The target is catechol 2,3-dioxygenase from Chitinophagaceae.

Target sequence: MVISHIALYVSDLKRSTAFYAGVLQLQPLEEPFKLGIHSWFSLGDRCQLHLIAGARQVPALHINHHLALRTDKFDNYLERLTENSIEYFTPDHQPNTVSVRPDGIRQVFFQDPDGYWLELNDEPLT

Starting minibinder sequence: GLKMIVEPVPGKENVYRVTVKYEDNGEEKEVEKIIKMDDKELKYLENYFKSFGEDFEVTVYKN

Predicted starting complex, target first:
Amino acid sequence: MVISHIALYVSDLKRSTAFYAGVLQLQPLEEPFKLGIHSWFSLGDRCQLHLIAGARQVPALHINHHLALRTDKFDNYLERLTENSIEYFTPDHQPNTVSVRPDGIRQVFFQDPDGYWLELNDEPLT
Amino acid sequence: GLKMIVEPVPGKENVYRVTVKYEDNGEEKEVEKIIKMDDKELKYLENYFKSFGEDFEVTVYKN
Repeated sequence: MVISHIALYVSDLKRSTAFYAGVLQLQPLEEPFKLGIHSWFSLGDRCQLHLIAGARQVPALHINHHLALRTDKFDNYLERLTENSIEYFTPDHQPNTVSVRPDGIRQVFFQDPDGYWLELNDEPLT
Repeated sequence: GLKMIVEPVPGKENVYRVTVKYEDNGEEKEVEKIIKMDDKELKYLENYFKSFGEDFEVTVYKN
């Protein structure tokens, strides 16, 4: 089995769309029925991210509950996070600090507009 | 949550008015769209939005 999609229930669809499309530069996909109450993005390999409007309250999540994304543009995305005033962390919550795994892979953790945790790392795409 | 109502357009086969009411950024919002759907597409729409559970109230009116 493979991942089909990941769905996030969001409290402000416009704000979340701007974050995932603008800050993370995810490729937008056409959502079904074109009602404008969801936003769909490609995560590569036919995997998708679905933002779903209508959340009133999003529970606080632990940093260990996160979506991890690989990129070959790690330093560029660190700059983008800073330019957009998005604080990033190590796994133990050291602010604006890059964590380095024993295998040399760099990683950072940050939150989307609803407080969902994301990891960005420079693990090779292939 | 979200409330969706699907109504047939009188006198037009396979044409439906889809109305969605929801809260976004603390504001009440409403979207209305006229959509041509056969029976399979209508069933897919109903099942897709009902799959989000009780936070998504879906009512489909039939001819």

Every structure here is predicted, and every effect comes from comparing computed interfaces, with nothing measured.

We begin with two mutations in the binder, glutamate in place of Asp24 and methionine in place of Phe56. Predicted affinity holds about steady, so the starting design remains the current lead. On the second strand, Glu24 keeps the hydrogen bond to the target's Leu13 backbone, but still puts a negative charge beside the target's Asp12. On the fourth strand, Met56 stays against the target's Tyr9 and lets go of its Ile52.

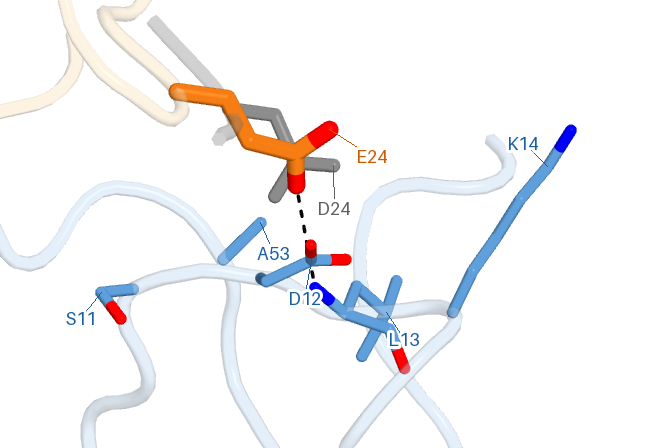
Glutamate in place of Asp24 near target Asp12 and Leu13, with the old side chain gray, the new one orange and target residues blue. Each close-up shows one of several predicted models, with close polar atoms joined by dashes; only those that persist from model to model count as bonds in the text.

The next round puts isoleucine in place of Val31, histidine in place of Tyr48 and leucine in place of Phe52. This is predicted to impair binding. Tyr48, on the binder's helix, normally lies against target Pro32, His38 and Trp40, while Phe52, in the following loop, covers target His38 and Ile52. Smaller side chains may fill this patch poorly, though the variant cannot be placed reliably.

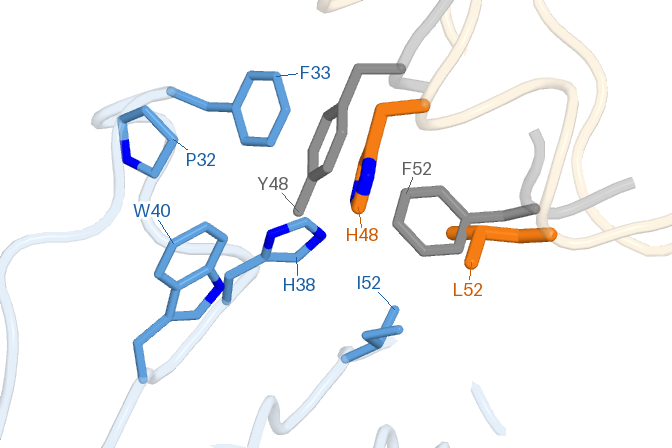
Histidine in place of Tyr48 and leucine in place of Phe52, with target Pro32, His38 and Ile52.

With lysine in place of Leu45, phenylalanine in place of Tyr48 and alanine in place of Phe52, predicted affinity falls. The new contacts are uncertain. A charge replaces the leucine that meets target Phe33, the hydroxyl available to target His38 disappears, and the ring over target Ile52 is gone. Any of these could contribute.

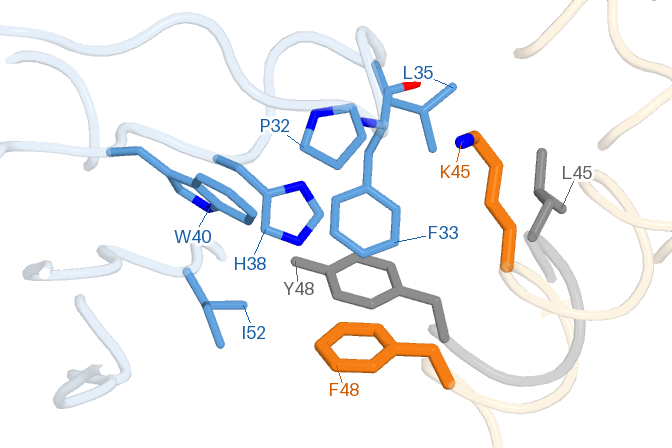
Phenylalanine in place of Tyr48 and lysine in place of Leu45, with target Phe33 and His38.

Now take tryptophan in place of Glu23, leucine in place of Ile35 and phenylalanine in place of Leu45. Predicted affinity rises sharply, and all three carry forward into the current lead. Trp23 gives up a salt bridge with target Arg56 to lie against that residue, and its backbone hydrogen-bonds to that of target Gly54. The binder's Leu35 settles onto target Phe33, which isoleucine only grazes, and Phe45 reaches the target's Leu35 as well as its Phe33. Fuller nonpolar packing is a plausible explanation, but we cannot divide the credit.

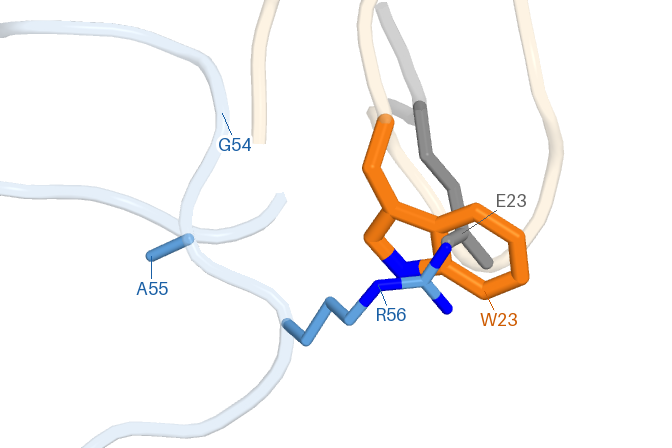
Tryptophan in place of Glu23, with target Gly54, Ala55 and Arg56.

Onto that design go aspartate in place of Asn47 and tyrosine in place of Phe49, both on the helix. The pair is predicted to improve binding and joins the current lead. Tyr49 keeps the ring contacts with target Phe33 and Leu35, adds target Ile37, and hydrogen-bonds to the target's Pro32 backbone. Position 47 makes no lasting contact before or after, so the new hydroxyl is the likelier cause.

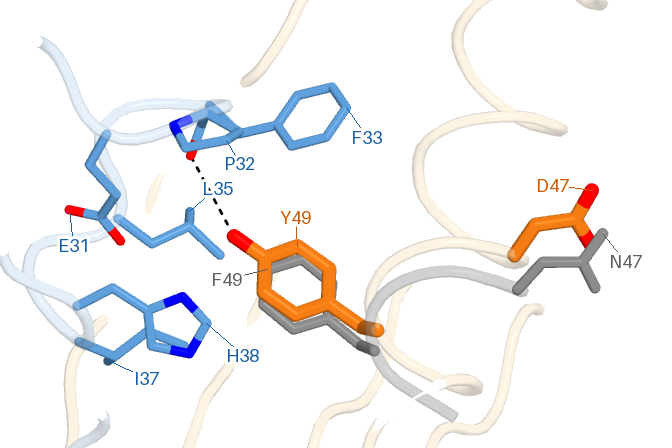
Tyrosine in place of Phe49 and aspartate in place of Asn47, with target Pro32, Phe33, Leu35 and Ile37.

What about tryptophan in place of Phe45, lysine in place of Tyr49 and tyrosine in place of Phe56? By the model, this design is much less likely to bind. Trp45 still meets target Phe33 and Leu35, but Lys49 finds no stable partner, and Tyr56 only brushes target Tyr9. The binder's Tyr48 also loses its hydrogen bond to target His38. A flexible, charged lysine probably suits the nonpolar patch poorly.

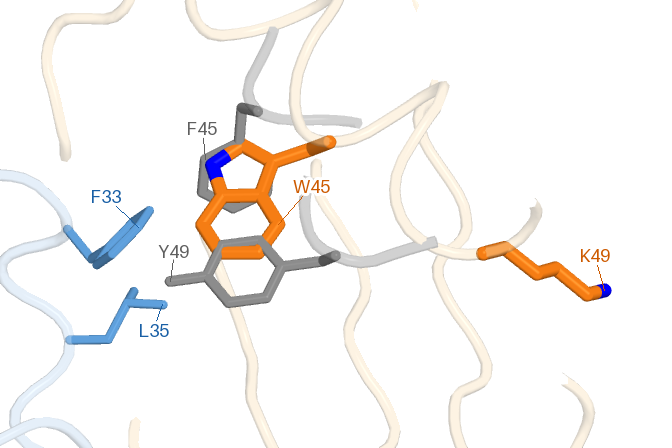
Lysine in place of Tyr49 and tryptophan in place of Phe45 near target Phe33 and Leu35, with the old binder overlaid on the new pose.

Next come valine in place of Lys33, valine in place of Phe45 and methionine in place of Tyr49. Predicted affinity falls steeply, and no dependable arrangement emerges. The mutations remove side chains that hydrogen-bond to the target backbone at Lys34 and Pro32, and they take away two rings, probably leaving that target loop poorly held.

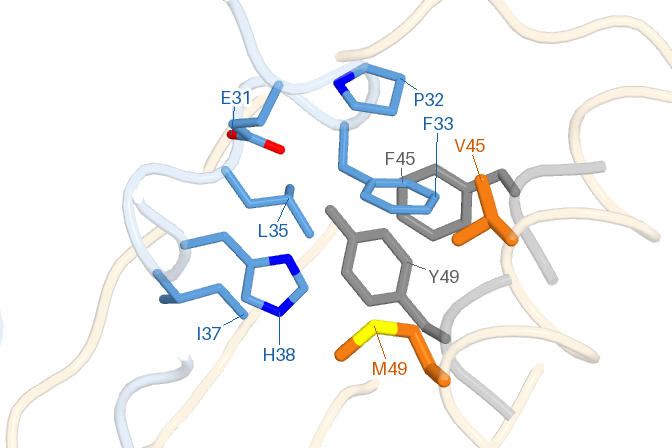
Methionine in place of Tyr49 and valine in place of Phe45, with target Pro32, Phe33 and Leu35.

This round tries alanine in place of Tyr22, tyrosine in place of Asn25 and glutamate in place of Tyr48. Together they are predicted to impair binding severely. We have only the old contacts to reason from: Tyr22 covers target Ile37 and Ala53, Asn25 meets target Ser11 and Asp12, and Tyr48 rests on target Pro32 and His38. Neither a methyl group nor a carboxylate seems likely to replace a ring's packing.

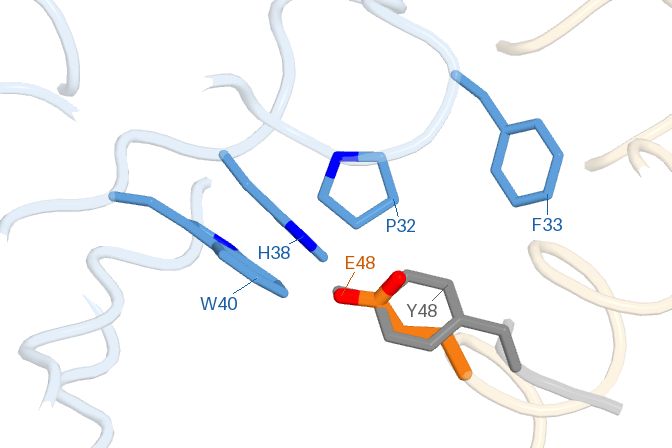
Glutamate in place of Tyr48, overlaid on the earlier pose, with target Pro32, His38 and Trp40.

Consider glutamate in place of Gly1, lysine in place of Trp23 and threonine in place of Tyr48. The model makes binding far less likely and leaves the binder's position unresolved. In the current lead, Gly1 and Trp23 both hydrogen-bond to the target's Gly54 backbone. Lys23 might be repelled by target Arg56, and threonine may be too short to span target Pro32 and His38.

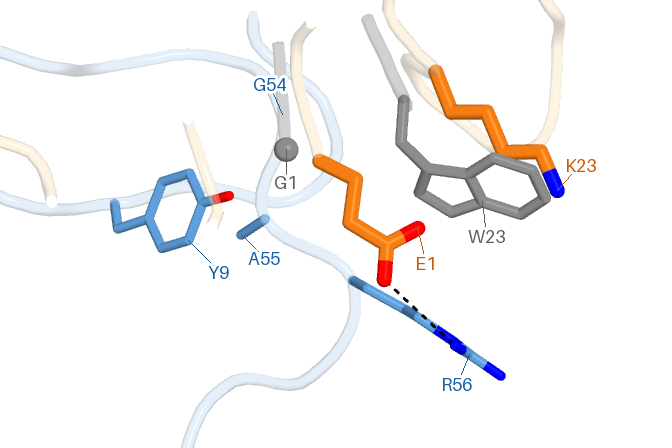
Glutamate in place of Gly1 and lysine in place of Trp23, with target Tyr9, Gly54 and Arg56.

We move to glutamate in place of Tyr22, serine in place of Asn25 and glutamate in place of Tyr49. There is a large fall in predicted affinity. Both tyrosines normally touch target Ile37, and Tyr49 also covers target Phe33 and Leu35. Burying two acids there would presumably be costly, although there is no trustworthy structure to show it.

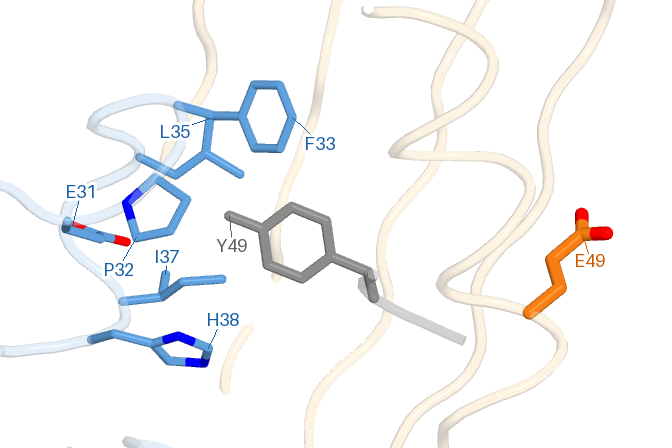
Glutamate in place of Tyr49, overlaid on the earlier pose, with target Phe33, Leu35 and Ile37.

Leucine in place of Val18, serine in place of Phe45 and glutamate in place of Phe56 are predicted to impair binding greatly. Where this variant sits is unclear. Val18 and Phe45 ordinarily share target Leu35, and Phe56 lies against target Tyr9 and Ile52, so exchanging both rings for polar groups may weaken two patches at once.

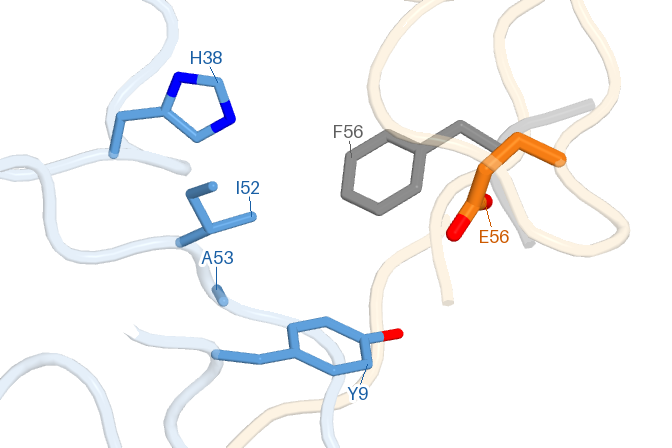
Glutamate in place of Phe56, overlaid on the earlier pose, with target Tyr9 and Ile52.

The following round has methionine in place of Tyr48, tryptophan in place of Tyr49 and tyrosine in place of Phe56. Predicted affinity falls. Met48 and Trp49 both lie against the target, but their predecessors' hydrogen bonds to its His38 and its Pro32 backbone are gone. Tyr56 leaves target Tyr9 and bonds to target His38 and the Ala53 backbone. The new bonds apparently do not repay the losses.

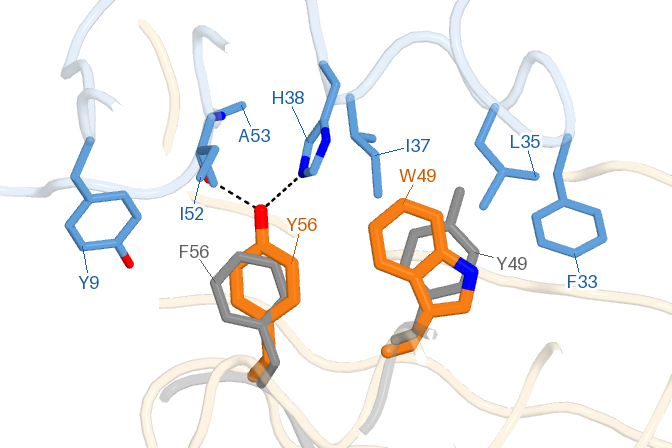
Tryptophan in place of Tyr49 and tyrosine in place of Phe56, with target Phe33, His38, Ile52 and Ala53.

Then we have isoleucine in place of Val20, histidine in place of Asn25 and phenylalanine in place of Tyr49. The result is less likely to bind, by the model. Ile20 gains target Leu35 as the binder's Val18 loses it, and His25 adds a hydrogen bond to target Asp12. Phe49 preserves the packing but cannot bond to target Pro32, and Tyr48 loses its bond to target His38. This again suggests that the helix's hydrogen bonds matter.

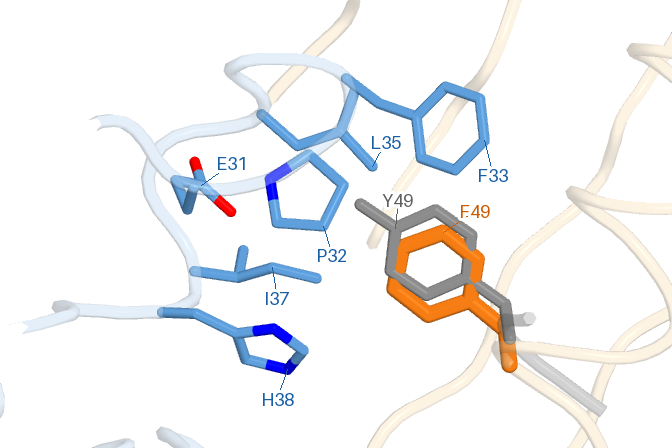
Phenylalanine in place of Tyr49, with target Pro32, Phe33, Leu35 and Ile37.

Put glutamate in place of Asp24, arginine in place of Met37 and arginine in place of Tyr48, and predicted affinity falls a long way. The model offers no firm placement. Glu24 appears in an earlier, neutral pair, so suspicion rests on the arginines, which would bring charge toward the target's Pro32, Phe33 and His38.

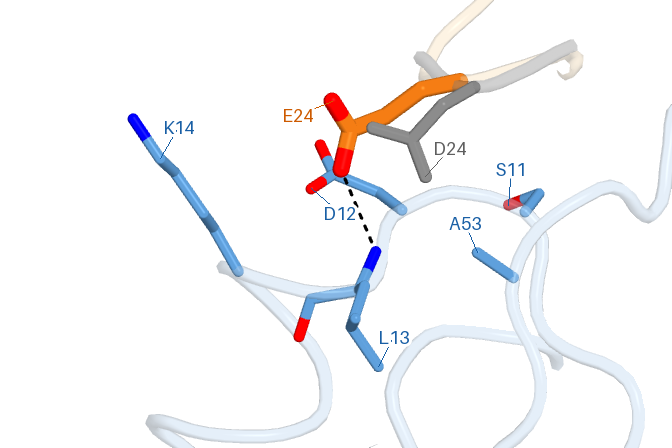
Glutamate in place of Asp24, with target Asp12, Leu13 and Lys14.

Another round brings valine in place of Ile5, phenylalanine in place of Glu54 and histidine in place of Phe56. By the model, this design is more likely to bind, and it becomes the current lead. His56 gives up target Ile52 but hydrogen-bonds to target Tyr9 while resting against it, and the binder's Asp55 now leans on that tyrosine too. A small polar ring may suit both tyrosine's ring and its hydroxyl. Positions 5 and 54 have no persistent target contacts, so any contribution from them is unexplained.

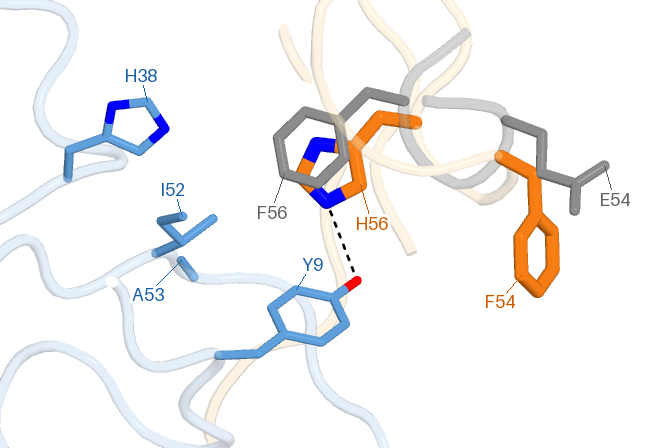
Histidine in place of Phe56 and phenylalanine in place of Glu54, with target Tyr9 and Ile52.

From there, we take glutamate in place of Tyr44, asparagine in place of Tyr49 and histidine in place of Phe52. These are predicted to impair binding substantially. Glu44 scarcely reaches target Phe33, and Asn49 loses target Pro32, Phe33 and Leu35. His52 keeps target Ile52 and bonds to target His5, but that seems too little to offset the lost aromatic cover.

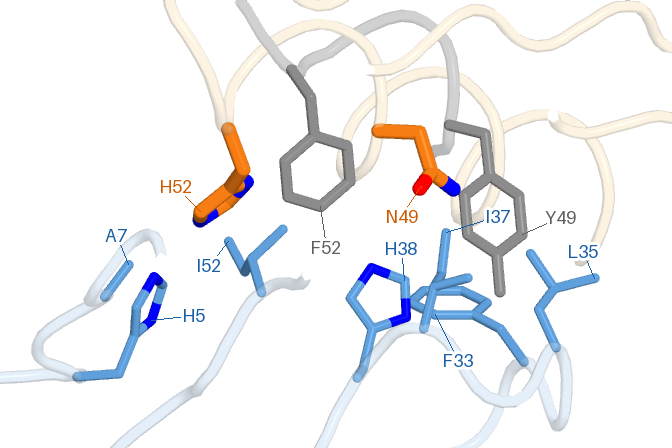
Asparagine in place of Tyr49 and histidine in place of Phe52, with target His5, Phe33, His38 and Ile52.

Now try glutamate in place of Trp23, phenylalanine in place of Tyr49 and tyrosine in place of His56. Predicted affinity falls sharply. Glu23 recovers the salt bridge to target Arg56 but drops the backbone bond to target Gly54, and Phe49 lacks the bond to target Pro32. Tyr56 turns toward target His38, Ile52 and Ala53, and neither it nor Asp55 bonds to target Tyr9. The cost may well be spread over all three sites.

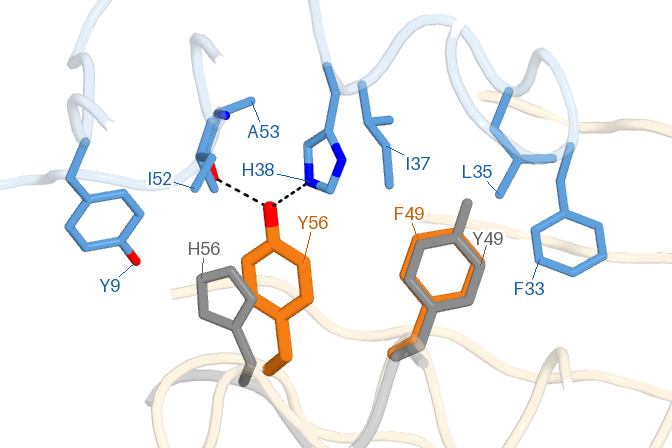
Phenylalanine in place of Tyr49 and tyrosine in place of His56, with target Tyr9, Phe33, His38 and Ala53.

With methionine in place of Phe52 and serine in place of Asp55, the design is much less likely to bind, by the model. Met52 keeps target His38 but loses target Ile52, while Ser55 no longer holds target Tyr9. The binder's His56 also stops resting on Tyr9 and bonds to target His38, which Tyr48 releases. The two original loop residues may therefore help position their neighbours.

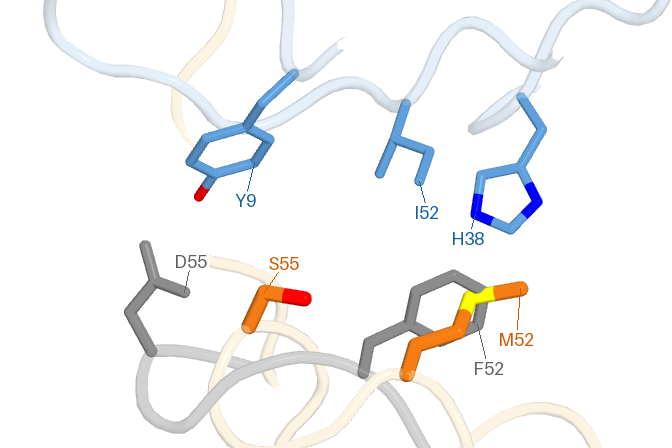
Methionine in place of Phe52 and serine in place of Asp55, with target Tyr9, His38 and Ile52.

The best design overall is the current lead, with Val5, Trp23, Leu35, Phe45, Asp47, Tyr49, Phe54 and His56 as its changes. Its interface is modelled with confidence, and its predicted affinity is far above that of the start.

Final sequence: GLKMVVEPVPGKENVYRVTVKYWDNGEEKEVEKILKMDDKELKYFEDYYKSFGFDHEVTVYKN

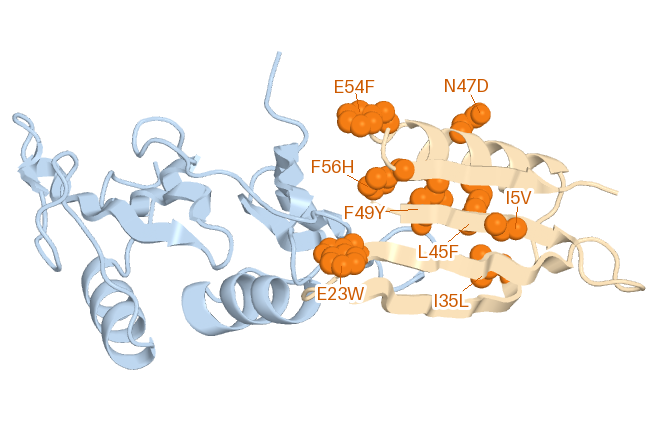
The whole final complex, with the target pale blue, the binder pale orange and side chains that differ from the start as orange spheres.

So what does this target want? The predictions favor aromatic and nonpolar cover for its loop at Phe33, Leu35 and Ile37, supplied by the binder's Tyr22, Tyr44, Phe45 and Tyr49 with aliphatic neighbours. They favor tyrosines at binder positions 48 and 49, which combine packing with hydrogen bonds to target His38 and the Pro32 backbone, and phenylalanine at 52 across target His38 and Ile52. They also favor tryptophan at 23 against target Arg56, with a backbone bond to target Gly54, and aspartate at 55 and histidine at 56 as polar partners for target Tyr9.

Because the mutations come in groups, each preference is an inference. Still, the predictions argue against small or charged replacements for the binder's interface rings, against removing the hydroxyls at 48 and 49, and against tyrosine at 56, even when it makes new hydrogen bonds.